# Antibody substitutions against an SH3 domain-containing protein

A site that mixes aromatic rings with polar loops poses two chemical problems at once: a binder must cover nonpolar surface, and it must offer hydrogen bonds to the polar groups it takes out of water. Here an antibody Fv faces such a site on an SH3 domain-containing protein. All structures are computer models, and their binding outcomes are calculated rather than measured.

Target sequence: MKIRNNIVRALAASAFGLTLTAAGIATAGTATAASLPKACKGNVWVEPQKQVADTAVNLRSGPGTKYTSKGILYKNTRFSEYCTNWNYNWGYGKVASGPNKGKWGWVSTFHLHY

Starting antibody: VH: QVQLQESGPGLVKPSETLSLTCTVSGFSGRYHNDHWVRQAPGKGLEWLGVINSSGDTSYNTPFTSRLTISVDTSKNQFSLKLSSVTAADTAVYYCARTDYRYNAHWGQGTLVTVSS VL: EIVLTQSPDFQSVTPKEKVTITCRASQSVEISLHWYQQKPDQSPKLLIKHISTLVSGIPSRFSGSGSGTDFTLTINSLEAEDAATYYCQQDLDMPVTFGQGTKLEIK

Backbone model:
Amino acid sequence: MKIRNNIVRALAASAFGLTLTAAGIATAGTATAASLPKACKGNVWVEPQKQVADTAVNLRSGPGTKYTSKGILYKNTRFSEYCTNWNYNWGYGKVASGPNKGKWGWVSTFHLHY
Amino acid sequence: QVQLQESGPGLVKPSETLSLTCTVSGFSGRYHNDHWVRQAPGKGLEWLGVINSSGDTSYNTPFTSRLTISVDTSKNQFSLKLSSVTAADTAVYYCARTDYRYNAHWGQGTLVTVSS
Amino acid sequence: EIVLTQSPDFQSVTPKEKVTITCRASQSVEISLHWYQQKPDQSPKLLIKHISTLVSGIPSRFSGSGSGTDFTLTINSLEAEDAATYYCQQDLDMPVTFGQGTKLEIK
């Protein structure tokens, strides 16, 4: 069972001791809401959700199989998921390991787990 | 058990605003999409719009100028306002919540009649 | 807008027989195709999500299949309580759309 804990506002958080949120401002190392694709209409996280691919999956330019693949995440690739599209089937984030490390894109959530 | 309950006036005059509230109880998930769907007598289901847990909305094209969906998280409620109603807006109105895993929970529906 | 067209519009069926209902999408909906049951004077009830995943508590006589644009709901041995209207629904793309419905009656 994949559990995606999403206590998120489309707001950035400060460093430790978080108090103030501002639209689109993030502390170091996190993407802001202003930098996320418009298709991020589902879950949006202040801290990215650390996910692992359970099979080979495409890293796509958009939330759907019709969008161009930017590369393949192989089994056990780490993926930092920042948001989902509105129906939750696609997660947007940054590849955290493997040959495509550092690339951003959309991955099917059916193949992600914590 | 997750329960959704629509509330609001069952009779609305033409040109006025239809206003409904959905109260949600027994839901423990943190992420969800909250929908309004209607069904005219003897007709099929028509999706009106959605508000996600971050407050972002999307409306069906015919309704973009007349429909507002909003949320009150302190009361576990989300609401519909449909302005400038006509007899064509007479329908049973359903609220629904879909969660992260596409579990769908529906209210029982409330009939709204638009009549002079 | 993605149009869903169901077939047939109406069907009168003998108990214990197999029933199939089809749904054709005007463009691919990938896996974002779901099936609802609606009994008279009741709200819609989700039966099957993502083409073929049976919702918890739904009898195993219901199944779904298909891909892309062509989908089927199957009731393997019809029960009297299955008399209802059935809708396919897509949420790949906004607006969310429903098929026009298929009404099943029991002979």
């Amino acid at each position: 069972m994949k559990i995606r804990n999403n206590i998120v506002r489309a707001l950035a958080a400060s460093a430790f001791g978080l108090t103030l949120t501002a639209a689109g401002i993030a502390t170091a190392g996190t993407a802001t809401a202003a930098s996320l694709p418009k298709a991020c209409k589902g879950n949006v996280w202040v801290e990215p959700q650390k996910q692992v691919a359970d099979t080979a999956v495409n890293l796509r330019s958009g939330p759907g199989t019709k969008y161009t693949s930017k590369g393949i995440l192989y089994k056990n690739t780490r993926f930092s998921e920042y948001c989902t599209n509105w129906n939750y089937n696609w997660g947007y984030g940054k590849v955290a390991s493997g040959p495509n490390k550092g690339k951003w894109g959309w991955v099917s959530t059916f193949h992600l787990h914590y | 058990q997750v329960q959704l309950q629509e509330s609001g006036p069952g009779l609305v005059k033409p040109s006025e605003t239809l206003s409904l509230t959905c109260t949600v109880s027994g839901f423990s998930g943190r992420y969800h999409n909250d929908h309004w769907v209607r069904q005219a007598p003897g007709k099929g289901l028509e999706w009106l719009g959605v508000i996600n847990s971050s407050g972002d909305t999307s409306y069906n094209t015919p309704f973009t100028s007349r429909l507002t969906i909003s949320v009150d998280t302190s009361k576990n409620q989300f609401s519909l306002k449909l302005s400038s109603v006509t007899a064509a807006d007479t329908a049973v109105y359903y609220c629904a919540r879909t969660d992260y895993r596409y579990n769908a929970h529906w209210g029982q529906g409330t009939l709204v009649t638009v009549s002079s | 807008e993605i149009v869903l067209t169901q077939s047939p519009d109406f069907q009168s069926v003998t108990p214990k027989e197999k029933v199939t209902i089809t749904c054709r999408a005007s463009q691919s909906v990938e896996i974002s195709l779901h099936w609802y049951q609606q009994k008279p004077d009741q709200s819609p009830k989700l039966l099957i999500k993502h083409i073929s995943t049976l919702v918890s508590g739904i009898p195993s006589r219901f199944s779904g299949s298909g891909s892309g644009t062509d989908f089927t709901l199957t009731i393997n041995s019809l029960e009297a309580e299955d008399a209802a209207t059935y809708y396919c629904q897509q949420d790949l793309d906004m607006p969310v759309t429903f098929g026009q419905g298929t009404k099943l009656e029991i002979k």

Numbering is sequential along each chain, and antibody residues are marked heavy or light. At the start, both chains meet the target stretch from W86 to N89. The heavy chain also reaches target K41, N43 and the N-terminal segment, while the light chain reaches target T65 and F110.

## Trial 1: light E30D

What does light E30D, which shortens an acidic side chain in CDR-L1, do to binding?

Result: Predicted binding is about the same, so the starting design stays. Aspartate keeps the hydrogen bonds to the backbone and side chain of target T65, although the pose shifts and packing against target G64 is lost. The shorter carboxylate apparently does much the same job.

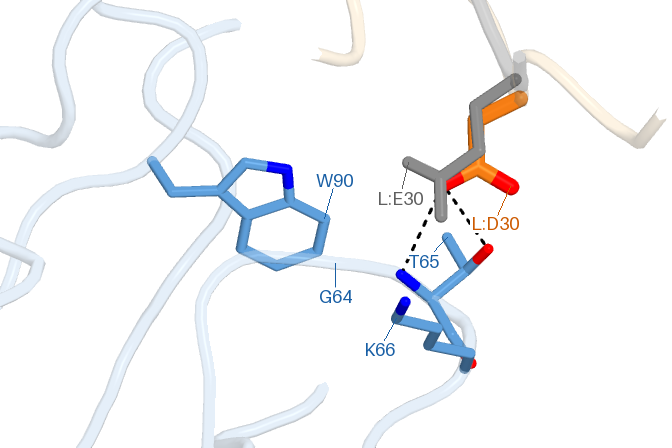
Light E30D near target G64 and T65, with the old side chain gray, the new one orange and target residues blue. These views use one predicted model apiece and draw its polar contacts as dashes; only those that persist from model to model count as bonds in the text.

## Trial 2: heavy S54A

How does heavy S54A, which removes a hydroxyl from CDR-H2, fare?

Result: The calculation has no clear preference, and serine stays. Serine only grazes target G42, and alanine makes no lasting contact in the shifted pose, so there seems to be little to lose.

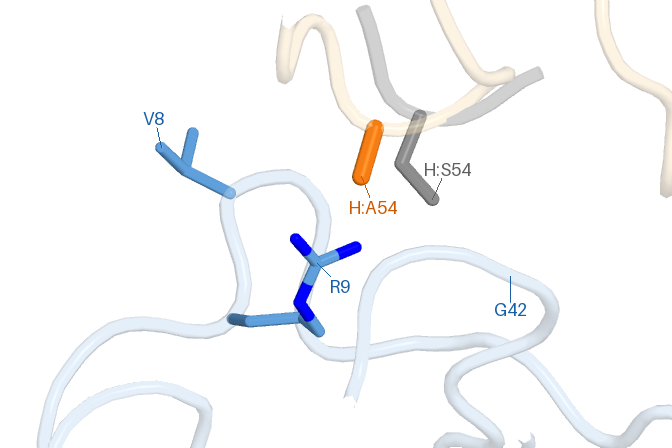
Heavy S54A near target V8, R9 and G42.

## Trial 3: heavy N52D

What follows when heavy N52D turns a CDR-H2 amide into an acid?

Result: The variant is expected to be a weaker binder and is dropped. Asparagine hydrogen-bonds to the backbone of target K41. A carboxylate could sit poorly near backbone carbonyls, but the variant has no reliable pose to confirm this.

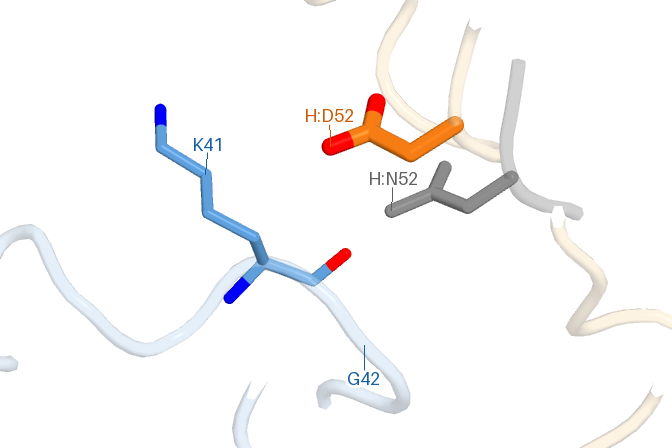
Heavy N52D beside target K41 and G42.

## Trial 4: light H50R

Does light H50R, which puts a long cation in CDR-L2, alter binding?

Result: It performs about equally in silico, and histidine stays. Arginine rests against target F110, as histidine does, and adds a hydrogen bond to target N89. As the pose shifts, heavy N52 also bonds to the backbone of target G42. The cost of removing water from these groups may offset the new bonds.

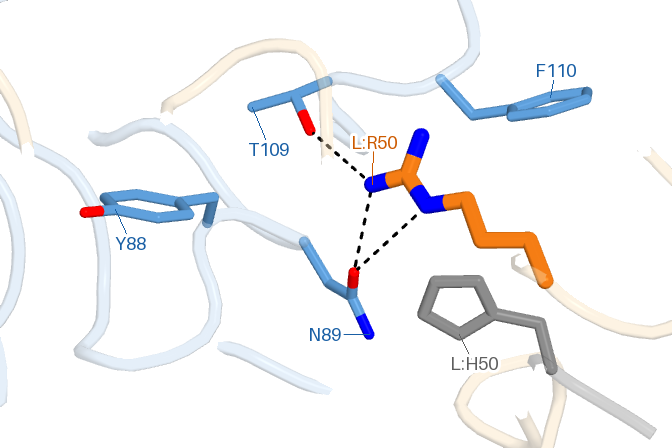
Light H50R with target N89 and F110.

## Trial 5: light E30H

What happens when light E30H exchanges the acid for an imidazole ring?

Result: The antibody is predicted to bind far more weakly, so glutamate stays. The variant cannot be placed on the target with confidence. Since aspartate is tolerated, losing the carboxylate that bonds to target T65 is a plausible cause.

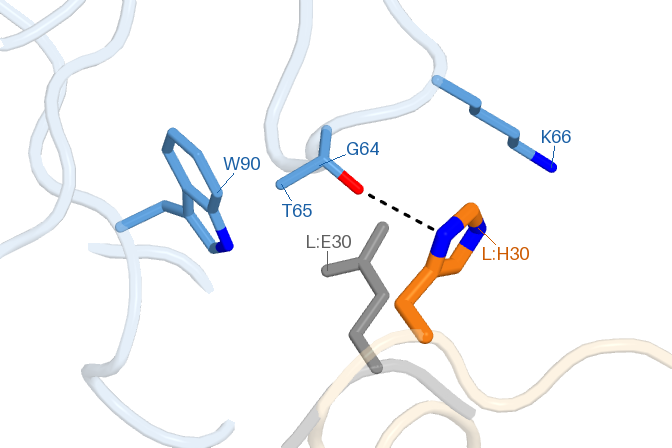
Light E30H near target T65, K66 and W90.

## Trial 6: light H50L

How does light H50L, with its purely nonpolar side chain, compare?

Result: It underperforms in silico and is set aside. Histidine lies against target F110, while the leucine variant gives no dependable pose. Histidine and arginine both have flat, polar groups, which may suit the area around target F110 and N89 better than a branched hydrocarbon.

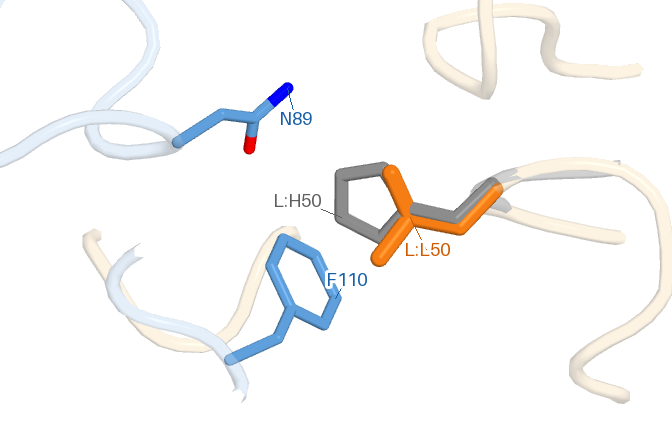
Light H50L, laid onto the earlier design's pose, with target N89 and F110.

## Trial 7: heavy Y100P

What comes of heavy Y100P, which replaces a large CDR-H3 aromatic with a compact, rigid ring?

Result: This substitution is predicted to strengthen binding greatly, giving the best design so far. Tyrosine contacts target R4 and Y88, and proline keeps only Y88. The pose shifts, and heavy Y31 gains a hydrogen bond to the backbone of target V44. Removing bulk may let the heavy chain settle into a better position.

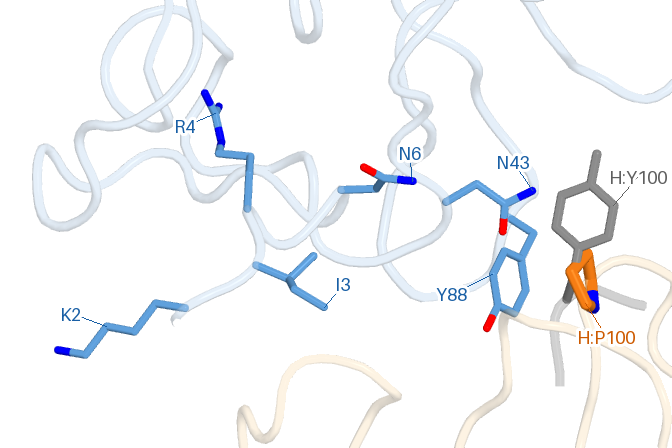
Heavy Y100P among target R4, N43 and Y88.

## Trial 8: heavy N52G

With heavy P100 in place, what is the effect of deleting a side chain through heavy N52G?

Result: Expected binding hardly moves, and asparagine is retained. Glycine loses the hydrogen bond to the backbone of target K41 and has no stable contact. That bond thus seems to contribute little, suggesting that aspartate's penalty comes from its charge.

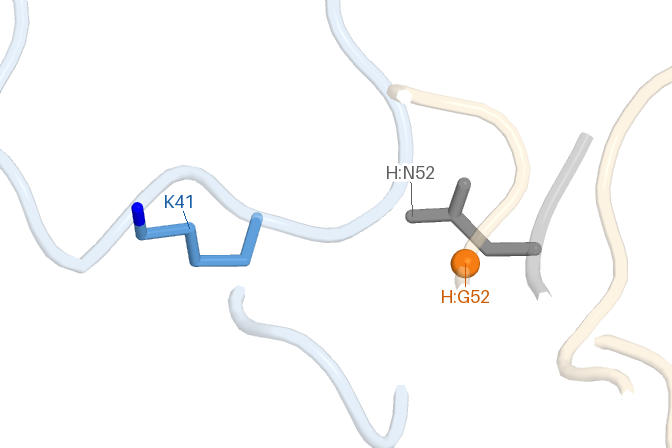
Heavy N52G beside target K41.

## Trial 9: light E30T

How does the antibody respond to light E30T, which offers a short, neutral hydroxyl side chain?

Result: The calculation strongly disfavors it, and it is discarded. No trustworthy pose shows what becomes of the bonds to target T65. Threonine and histidine can both hydrogen-bond, so that ability alone appears not to replace the acid.

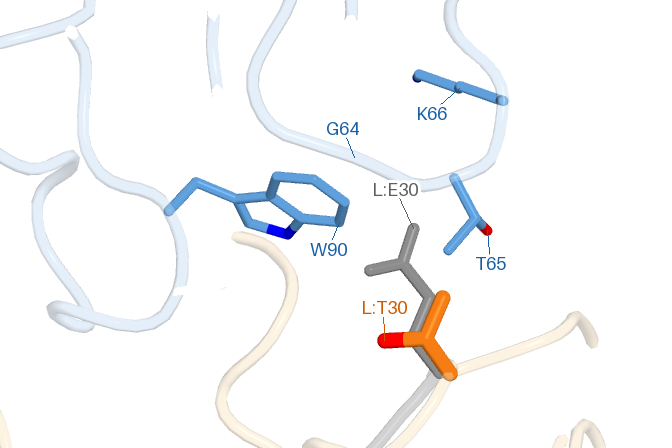
Light E30T, laid onto the earlier design's pose, with target T65, K66 and W90.

## Trial 10: light M94K

What does light M94K do by bringing a positive charge into CDR-L3?

Result: The variant is predicted to bind more tightly and becomes the best design so far. Both residues lie against target W86, and the pose shifts. Lysine's hydrocarbon stem may stand in for methionine while its charged tip favors water or the aromatic ring, though the contacts do not establish why it helps.

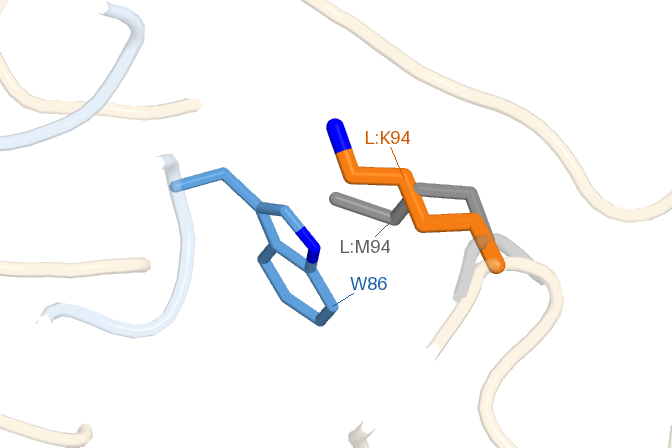
Light M94K beside target W86.

## Trial 11: heavy P100V

Does heavy P100V, which frees the backbone from proline's ring, make a difference?

Result: The two are roughly level in silico, so proline remains. Valine keeps the packing against target Y88, and heavy R101 picks up target I3. The advantage over tyrosine therefore probably owes more to small size than to proline's rigidity.

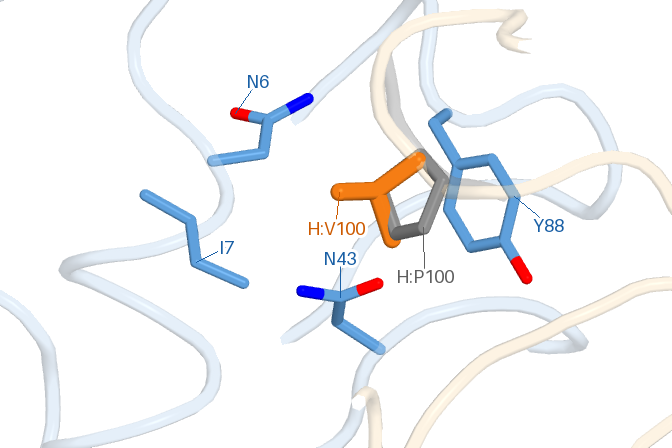
Heavy P100V, with the old binder laid onto the new pose, near target N43 and Y88.

## Trial 12: light L92N

What is the outcome of light L92N, which trades a CDR-L3 hydrocarbon for an amide?

Result: This variant is expected to be a stronger binder and takes over as the best design so far. Either residue only brushes target W86 and N87, while elsewhere heavy Y31 gains packing against target V8. The local contacts do not explain the gain, which may be indirect.

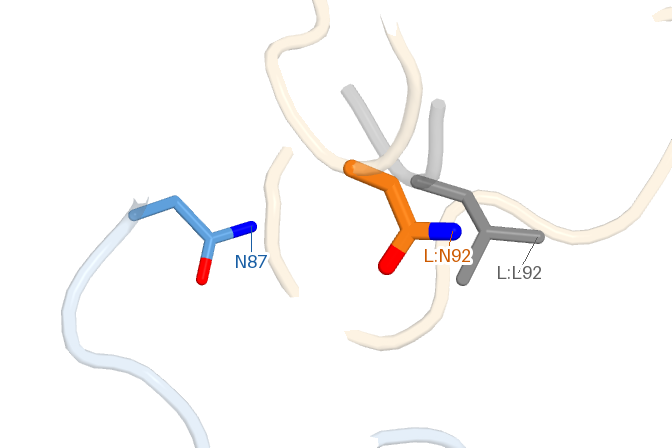
Light L92N beside target N87.

## Trial 13: heavy N33H

How does heavy N33H, which swaps a CDR-H1 amide for a ring, perform?

Result: It is predicted to weaken binding sharply and is not kept. Histidine preserves asparagine's hydrogen bond to the backbone of target W86, adds one to its side chain, and presses against target W86 and Y88. Heavy Y31, however, loses target V8. The added bulk may disturb the loop's fit despite the extra contacts.

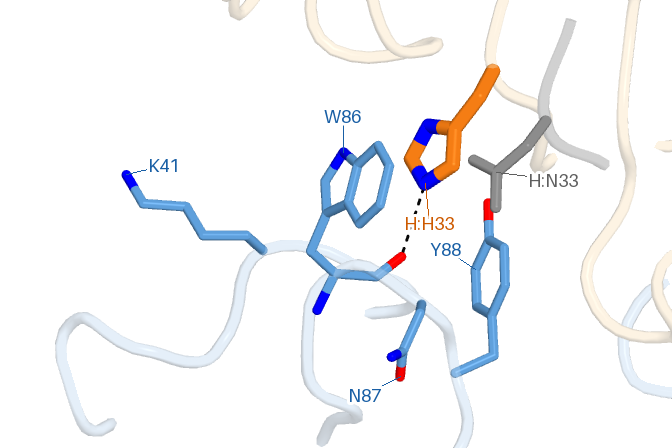
Heavy N33H with target W86, N87 and Y88.

## Trial 14: heavy R101D

What happens when heavy R101D reverses a charge in CDR-H3?

Result: Computed binding is essentially unchanged, and arginine stays. Its packing against target I3 gives way to a glancing contact with target R4. Light V96 gains target W86 while heavy Y31 loses target V8, so small changes may cancel.

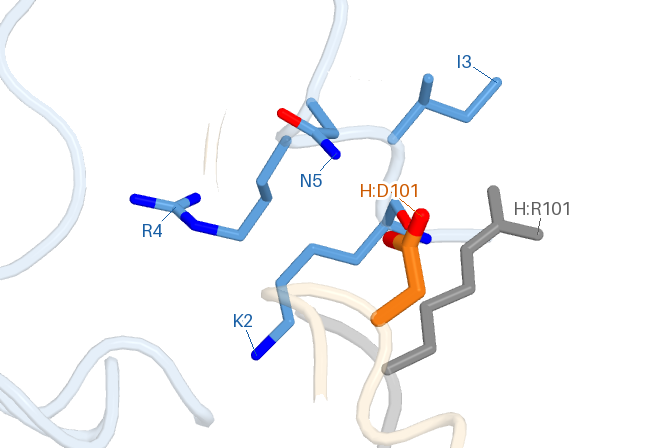
Heavy R101D near target I3 and R4.

## Trial 15: light E30Y

Where does light E30Y, which replaces the acid with a phenol, stand?

Result: It underperforms the best design so far in silico and is dropped. Glutamate at this stage hydrogen-bonds to target T65 and W90. Tyrosine loses those bonds, instead lying against target T65, W90 and S108 and bonding to S108. These contacts seem to repay only part of the carboxylate's loss.

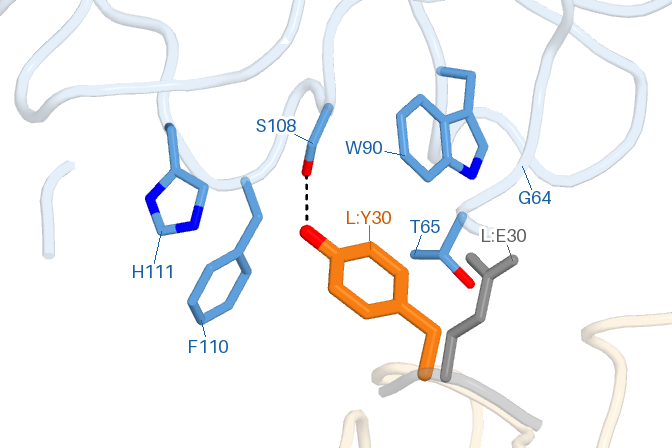
Light E30Y among target T65, W90 and S108.

## Trial 16: heavy N33Q

What does heavy N33Q do by lengthening the amide side chain by one carbon?

Result: The variant is expected to be a much weaker binder, so asparagine stays. Glutamine keeps the backbone bond to target W86 and adds packing against target W86 and Y88, but heavy Y31 loses target V8 and G42. As with histidine, a larger residue appears to unsettle CDR-H1.

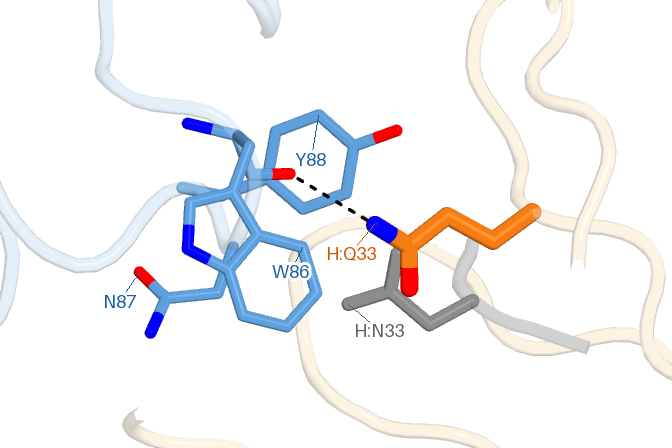
Heavy N33Q with target W86, N87 and Y88.

## What this target wants from a binder

The best design overall carries heavy Y100P, light M94K and light L92N, and is predicted to bind far more tightly than the start.

Final antibody: VH: QVQLQESGPGLVKPSETLSLTCTVSGFSGRYHNDHWVRQAPGKGLEWLGVINSSGDTSYNTPFTSRLTISVDTSKNQFSLKLSSVTAADTAVYYCARTDPRYNAHWGQGTLVTVSS VL: EIVLTQSPDFQSVTPKEKVTITCRASQSVEISLHWYQQKPDQSPKLLIKHISTLVSGIPSRFSGSGSGTDFTLTINSLEAEDAATYYCQQDNDKPVTFGQGTKLEIK

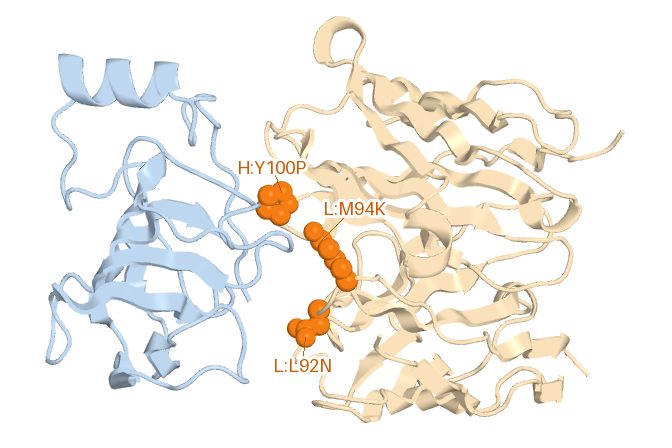
The final complex, with the target pale blue, the antibody pale orange and side chains that differ from the start as orange spheres.

The modelled interface centers on target W86 to N89. Heavy H32 and N33 and light S32 and D91 supply hydrogen bonds there, while heavy P100 covers target Y88 and light K94 covers target W86. Around this core, heavy Y31 engages target V8 and G42 to V44, heavy D56 forms a salt bridge with target K41, and light I31 and H50 meet target F110.

The predictions favor an acid at light 30, facing target T65, along with asparagine at heavy 33 and a compact residue such as proline or valine at heavy 100. They also prefer lysine to methionine at light 94, asparagine to leucine at light 92, and histidine or arginine to leucine at light 50. Heavy 54 and 101 tolerate the substitutions tried.

The calculations disfavor removing the acid at light 30, enlarging heavy 33, keeping tyrosine at heavy 100 or placing aspartate at heavy 52. At this site, suitable size and charge appear to matter more than added contacts.